# Substitutions in a nanobody against a DUF427 protein

The target was a DUF427 domain-containing protein from Burkholderiaceae.

Target sequence: MSDASTSEQKPGGHTIVIHENSHRVRVIHGGVTMADTQAALTLCETGLPDVVYFPREHVNMARLERSTHSSHCPFKGDASYFHLRTEDGLIENAVWSYEAPFEQVGQIKGYLAFYTSRVDRIDQTS

Starting nanobody, numbered sequentially: QVQLQESGGGLVQAGGSLRLSCAASGSIDRFMLMGWYRQAPGKEREFVAAITRVGGTLYRDSVKGRFTISRDNAKNTVYLQMNSLKPEDTAVYYCAAQDLLDLGPHKYWGQGTQVTVSS

This is the structural model for those sequences.
Amino acid sequence: MSDASTSEQKPGGHTIVIHENSHRVRVIHGGVTMADTQAALTLCETGLPDVVYFPREHVNMARLERSTHSSHCPFKGDASYFHLRTEDGLIENAVWSYEAPFEQVGQIKGYLAFYTSRVDRIDQTS
Amino acid sequence: QVQLQESGGGLVQAGGSLRLSCAASGSIDRFMLMGWYRQAPGKEREFVAAITRVGGTLYRDSVKGRFTISRDNAKNTVYLQMNSLKPEDTAVYYCAAQDLLDLGPHKYWGQGTQVTVSS
């Protein structure tokens, strides 16, 4: 099935806009910096809070373990997941990525996003 | 704890119609996306239809024009009206919902309802 049908159909005014985010954004958990970038993307989706996507090269990948979990978004494609390693064990499926996103959100390909409920904080500073 | 319960499946002749319902245990306004997936024996689960919080809809190409997804906030229920059914529509149909509270792509799933279309 072609990805173009989702973008061209624009169901019910649902839109996704991706902005470059030049602020310094960090993910902190257990006193450890899990991600730190000035090159994040902010994904804005109709009716939802914004989501920060981190370039993979600015994420502490040594703290991530690949998951077998996946999920499907009809607007973005299939998400894959990572567990977050902490000194107390794994926080399951705390991180996701679209490794082969639909064309309309191709900018987030390979970027990582963190569940805000599963990390201590995500900081944005100038 | 989110619970989703499908109903309305059954046996129907080709060309017939069925209406599936997915009742949620709480307000469906909390879900950014609700929809239907299906899985035929020996096949992977596939997307069928979705509806957003603001009422936007999306359909798998093979069902477009035959299936209609809708929602009723007062009843906390999402419907899939299936018309002009074909034997290839035979599958277990699953309701899925993406929760706003966790702000990610994770989905809650129902138990499924069998749809069988005889030729």
């Amino acid at each position: 099935m072609s990805d173009a049908s989702t973008s061209e159909q624009k169901p019910g005014g649902h839109t996704i806009v991706i902005h470059e985010n030049s602020h310094r954004v960090r993910v902190i958990h257990g006193g450890v910096t899990m991600a730190d970038t000035q090159a994040a993307l902010t994904l804005c989706e109709t009716g939802l809070p914004d989501v920060v996507y981190f370039p993979r090269e600015h994420v502490n990948m040594a703290r991530l373990e690949r998951s077998t979990h996946s999920s499907h978004c009809p607007f973005k494609g299939d998400a894959s997941y990572f567990h977050l390693r902490t000194e107390d064990g794994l926080i399951e499926n705390a991180v996701w990525s679209y490794e082969a996103p639909f064309e309309q959100v191709g900018q987030i390909k390979g970027y990582l996003a963190f569940y805000t409920s599963r990390v201590d904080r995500i900081d944005q500073t100038s | 704890q989110v619970q989703l319960q499908e109903s309305g499946g059954g046996l129907v002749q080709a060309g017939g119609s069925l209406r599936l319902s997915c009742a949620a245990s709480g307000s469906i306004d909390r879900f950014m996306l609700m929809g239907w997936y299906r899985q035929a024996p020996g096949k992977e689960r596939e997307f069928v239809a979705a509806i957003t919080r603001v009422g936007g809809t999306l359909y798998r190409d093979s069902v477009k024009g035959r299936f209609t997804i809708s929602r009723d906030n007062a009843k906390n229920t999402v419907y899939l009206q299936m018309n002009s059914l074909k034997p290839e529509d035979t599958a277990v149909y699953y309701c899925a919902a993406q929760d706003l509270l966790d702000l990610g792509p994770h989905k809650y799933w129902g138990q499924g309802t069998q749809v069988t279309v005889s030729s």

All structures were modeled, so every binding effect is a prediction rather than a measurement.

## D102T

The D102T variant was a weaker predicted binder than the starting design, which served as the reference until a variant surpassed it. In CDR3, D102 had packed against target Y115 and formed a salt bridge with target R118. Neutral threonine cannot pair charges, a plausible cost, although the variant's placement was uncertain.

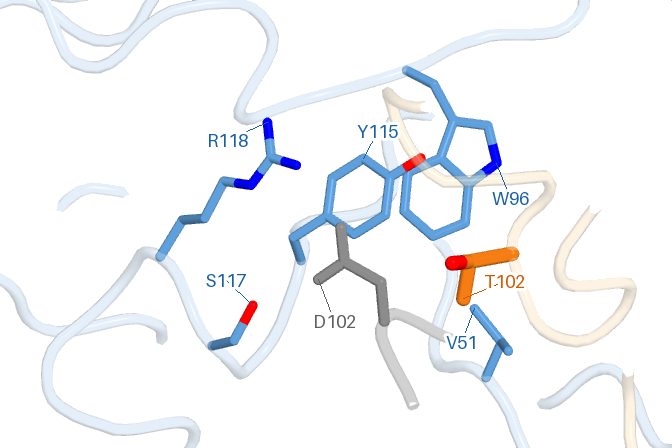
D102T laid onto the reference pose near target Y115 and R118, with the old side chain gray, the new one orange and target residues blue. The close-ups each come from a single predicted structure, whose polar contacts are dashed; only those that persist from model to model count as bonds in the text.

## M32L

M32L reduced predicted target engagement. The CDR1 methionine had rested against target L48. Branched leucine may have fitted less readily than flexible methionine, but no reliable pose showed how.

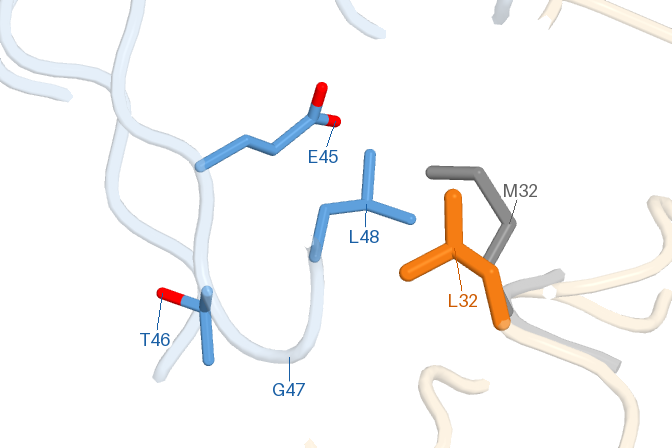
M32L beside target E45, G47 and L48.

## L33V+G56Q+D102Q

L33V+G56Q+D102Q presumably made the binder inferior to the reference in modeled binding. It shortened L33, which had lain against target P74 and F75, enlarged G56 beside target P11 and G12, and removed the charge of D102. The new contacts were unresolved, and any of these changes could have contributed.

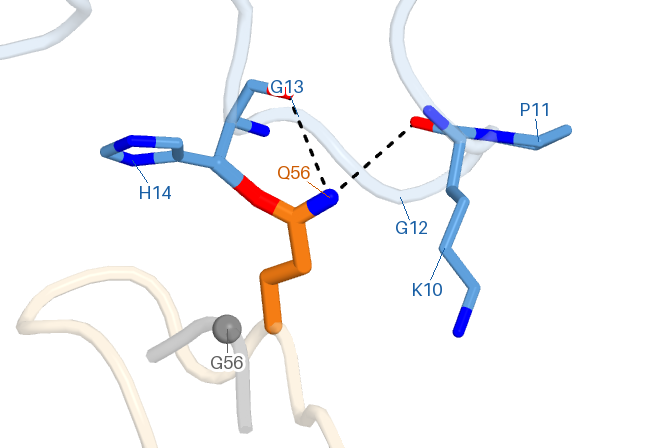
G56Q near target P11 and G12.

## G104M

Under G104M, predicted affinity moved downward. This CDR3 glycine had only grazed target W96 and Y115. Methionine might have crowded them or restricted the loop, though its position could not be established.

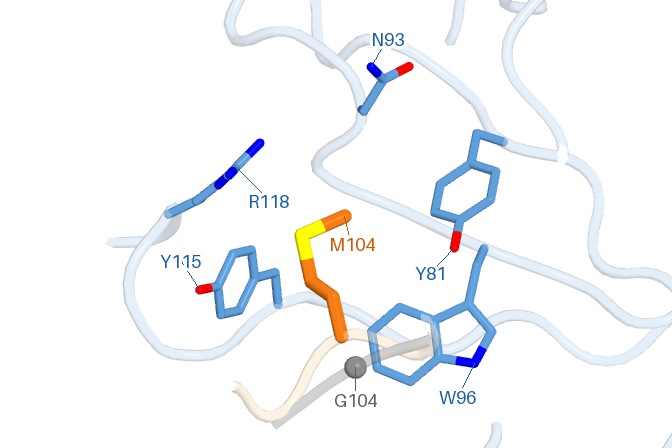
G104M near target W96 and Y115.

## D102L

Against the reference, D102L likely lost on predicted binding. No dependable pose emerged, but the result suggested that a hydrophobic side chain beside target Y115 could not replace aspartate's attraction to target R118.

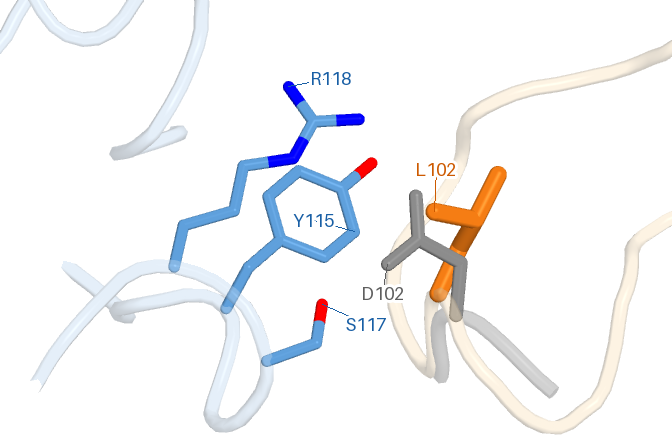
D102L with target Y115, S117 and R118.

## T52D+D102N+L103H

T52D+D102N+L103H reduced computed binding. T52 had contacted target H14 and F75, and L103 had met target P49. Both became more polar, while position 102 lost its charge. These effects were inseparable, and the resulting geometry was uncertain.

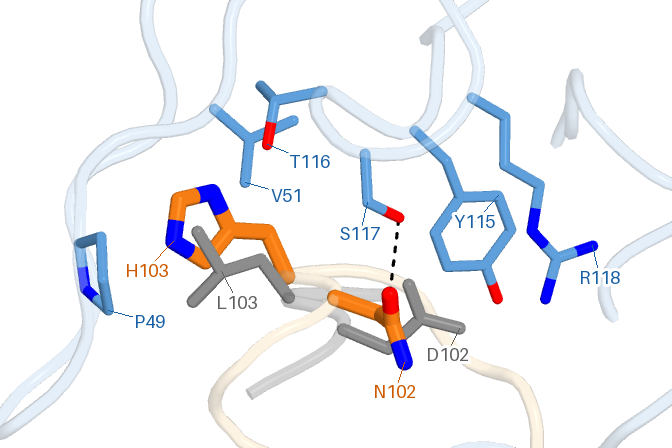
L103H and D102N near target P49, Y115 and R118.

## A50M+R53H+H106V

The A50M+R53H+H106V variant was predicted to bind more weakly than the reference. A50 and R53 had brushed target P74 and G47, respectively, while H106 had hydrogen-bonded through its backbone to target Y115. Valine could in principle keep that bond, so without a trustworthy pose the loss remained unexplained.

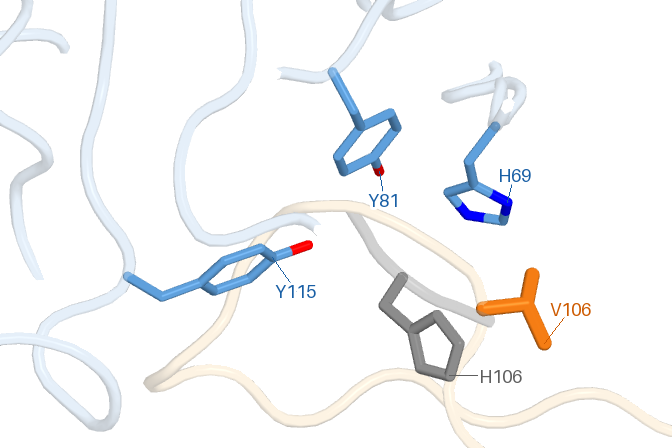
H106V near target H69, Y81 and Y115.

## L58I

With L58I, predicted engagement was comparable to the reference, and the substitution was not kept. In CDR2, L58 had packed against target T6, P74 and F75. Isoleucine perhaps offered similar hydrophobic bulk, although its contacts could not be assigned.

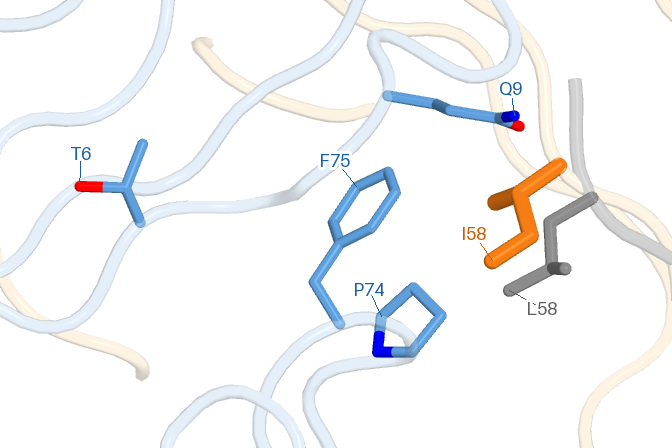
L58I beside target T6, P74 and F75.

## Y59L+L100K+P105S

Y59L+L100K+P105S presumably left the binder inferior in computed binding. Y59 had lacked a steady contact, and L100 had skimmed target G47 and L48, but P105 had sat against target Y81 and W96. Serine may have sacrificed that packing and proline's rigidity, though the variant was neither reliably placed nor a test of serine alone.

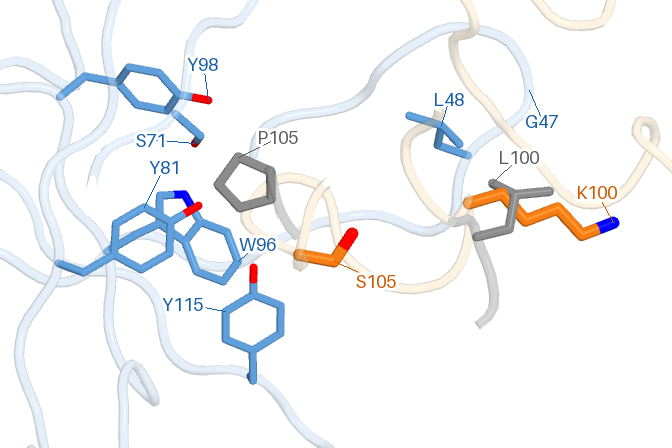
P105S and L100K laid onto the reference pose near target L48, Y81 and W96.

## L58S

L58S likely lost to the reference on modeled binding. Its pose was unclear, but small, polar serine probably covered target P74 and F75 less well than leucine or isoleucine.

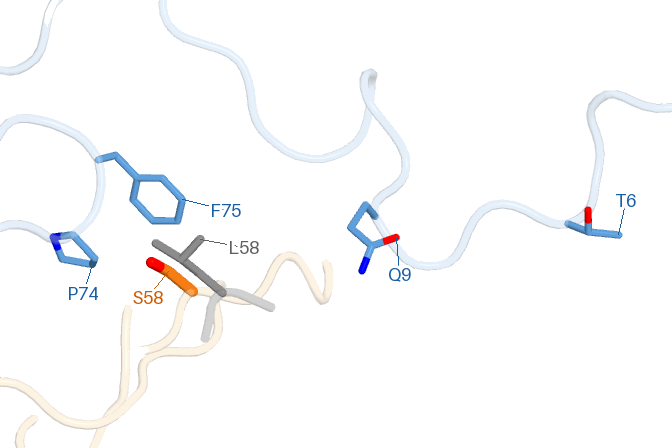
L58S near target P74 and F75.

## M32H+R53I+L58K

M32H+R53I+L58K greatly boosted predicted binding, and this variant became the reference. K58 retained packing against target P74 and F75 and added a hydrogen bond to the P74 backbone. Lysine can do both because its long hydrocarbon stem ends in a hydrogen-bond donor.

H32 still contacted target L48, I53 remained marginal at target G47, and binder V54 gained packing against target H14. The lysine bond was a plausible contributor, but no variant isolated its share of the gain.

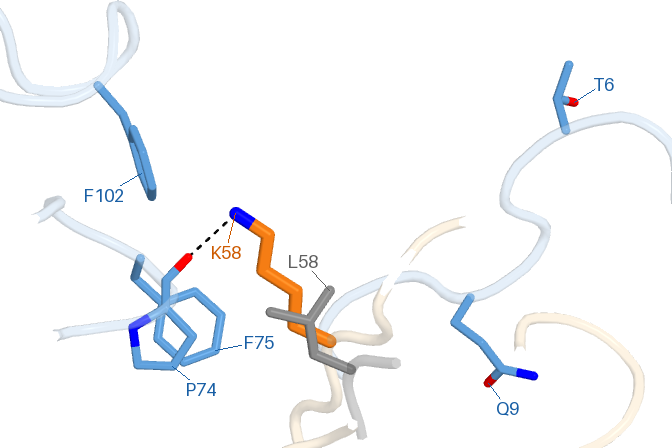
L58K with target T6, P74 and F75.

## H32Y+G104A+H106Y

The H32Y+G104A+H106Y variant was a far weaker predicted binder than the new reference. Y32 gained hydrogen bonds to target H14, E45 and the T46 backbone, and A104 packed against target W96 and Y115. However, Y106 met target P74 in place of the bonds from its backbone to target Y81 and Y115.

The binder shifted, losing the D102 salt bridge and the contact between V54 and target H14. These disruptions apparently outweighed the local gains.

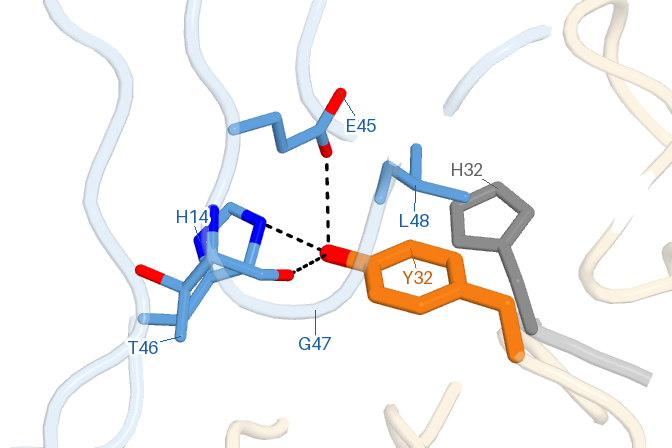
H32Y among target H14, E45, T46 and L48.

## H32Y+G55R+L100T

H32Y+G55R+L100T lowered predicted engagement. Y32 again hydrogen-bonded to target H14 and E45, T100 packed against target L48, and binder L103 reached target T116. R55 found no steady partner, whereas glycine had grazed target G12. The contacts did not explain the decline, and tyrosine was never tested alone.

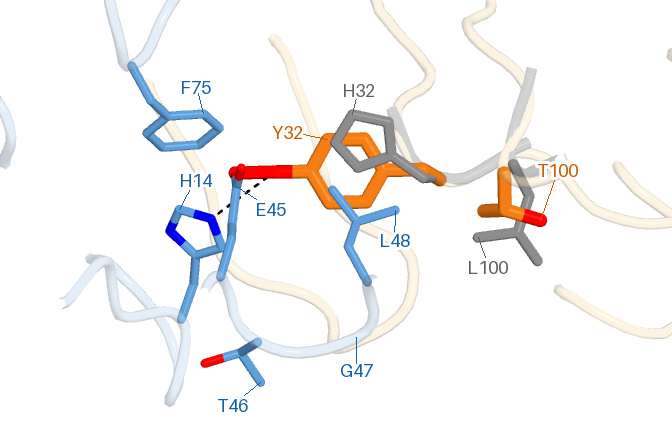
H32Y and L100T near target H14, E45 and L48.

## L103G

L103G presumably made the binder superior in predicted binding, and it was carried forward. Glycine gave up leucine's packing against target P49 and only lightly touched target W96 and F114 through S117.

The surrounding CDR3 contacts rearranged. L100 took over at target P49, and D102 gained a backbone-to-backbone hydrogen bond with target S117. P105 replaced H106 in bonding through its backbone to target Y115, while leaving target A79 and Y81. Glycine's flexibility may have let the loop settle more favorably.

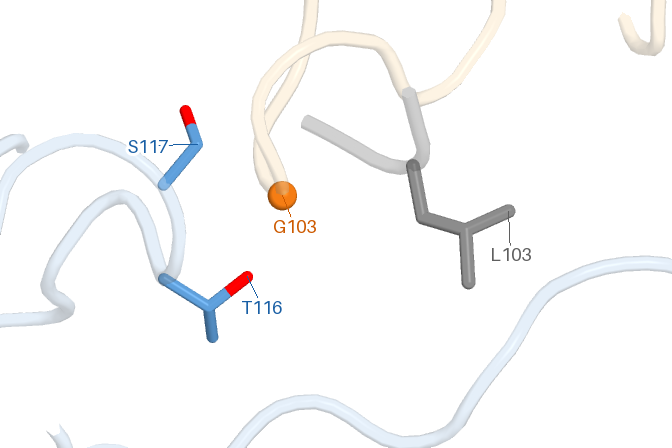
L103G near target T116 and S117, with the old binder laid onto the new pose.

## T52D+K58A+D102G

Under T52D+K58A+D102G, computed affinity fell. D52 traded packing against target H14 and F75 for a hydrogen bond to H14, which binder V54 stopped contacting. A58 still reached target F75 but lost both the packing and the bond at P74. G102 kept its backbone bonds to target T116 and S117 but lost the salt bridge to R118. Either shortened side chain could have been costly.

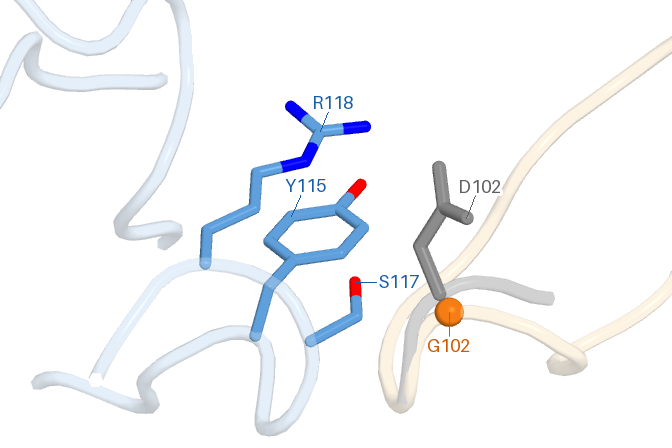
D102G beside target Y115, S117 and R118.

## K58Y

K58Y likely lost to the reference by a wide margin in predicted binding. Tyrosine still packed against target P74 and F75, but the bond to the P74 backbone disappeared. The binder shifted: F47 and A50 left target P74, and Y37 lost a hydrogen bond to target H72. New contacts with target S71, L48 and S117 evidently did not compensate, suggesting that a rigid ring suited this site poorly.

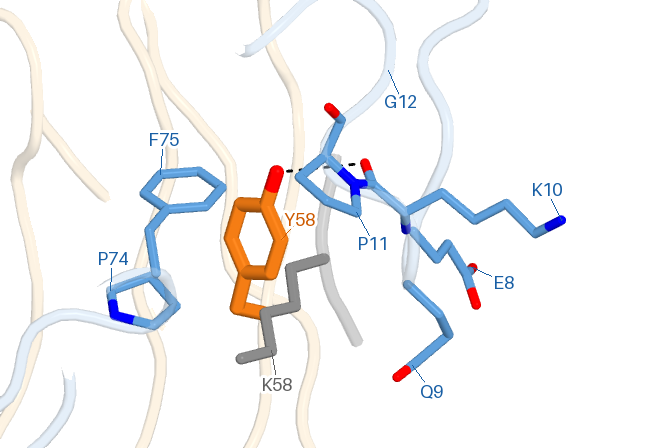
K58Y near target Q9, P74 and F75.

## D102S

D102S reduced modeled binding. Serine rested against target Y115 but lacked the salt bridge to target R118 and the backbone bonds to target T116 and S117. Binder V54, L100 and P105 also lost contacts, although P105 regained target Y81. Aspartate may therefore have helped organize the loop as well as supplying charge.

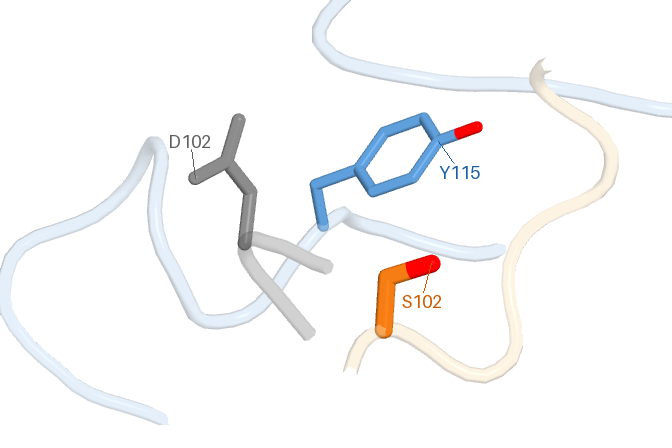
D102S beside target Y115, with the old binder laid onto the new pose.

## K107L

The K107L variant was a stronger predicted binder and became the reference. Leucine surrendered lysine's hydrogen bond to the target H72 backbone and only skimmed target S71 and H72.

As the pose shifted, binder H32 gained packing against target G47, and D102 gained hydrogen bonds to target T116 and the S117 backbone, replacing its backbone-to-backbone bond with S117. Binder A50 and L100 left target P74 and P49, respectively. The benefit probably came from repositioning, since leucine itself made little contact.

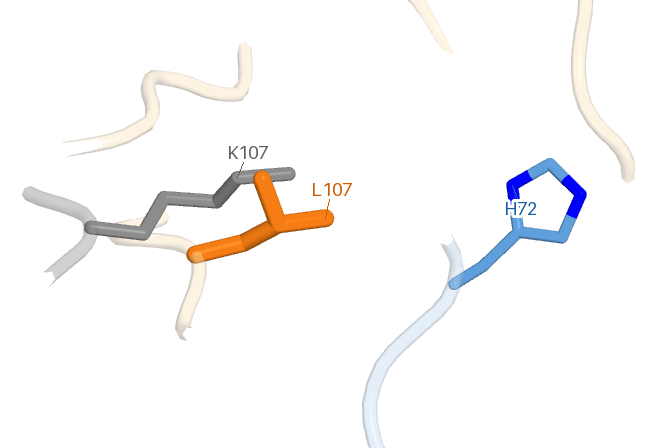
K107L beside target H72.

## What the predictions favored

The best design carried M32H+R53I+L58K+L103G+K107L. Its predicted binding was far better than that of the starting design, and its interface was modeled with confidence.

Final sequence: QVQLQESGGGLVQAGGSLRLSCAASGSIDRFHLMGWYRQAPGKEREFVAAITIVGGTKYRDSVKGRFTISRDNAKNTVYLQMNSLKPEDTAVYYCAAQDLLDGGPHLYWGQGTQVTVSS

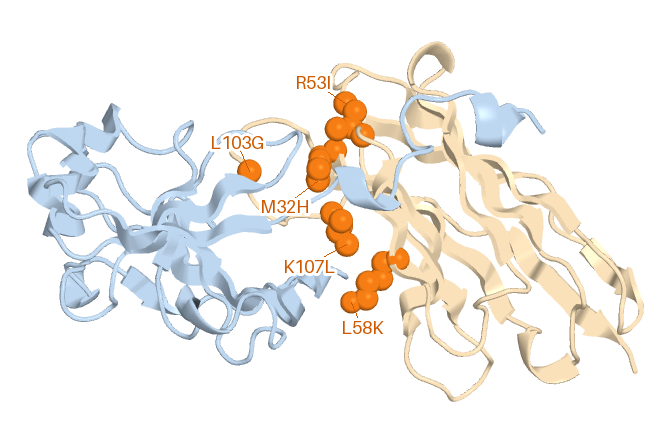
The final complex, with the target pale blue, the binder pale orange and side chains differing from the start as orange spheres.

Around target P74 and F75, the predictions favored packing combined with a hydrogen bond to the target backbone. Binder K58 supplied both, with L33, F47 and T52 packing alongside and framework Y37 bonding to nearby target H72. At target E45, G47 and L48, binder H32 likewise combined hydrogen bonding and packing.

In CDR3, the models preferred aspartate at 102, glycine at 103 and 104, and leucine over lysine at 107. Every variant replacing D102 fared worse. Its final polar partners were target T116 and S117 rather than R118, so its value probably extended beyond the salt bridge. P105 lay against target A79, W96 and Y98, and H106 bonded to target H69, Y81 and Y115, though neither position was tested alone.

The predictions argued against serine or tyrosine at binder position 58, neutral residues at 102, methionine at 104 and, less certainly, leucine or tyrosine at 32. They favored a slender hydrogen-bond donor beside target P74 and small CDR3 residues next to a retained aspartate.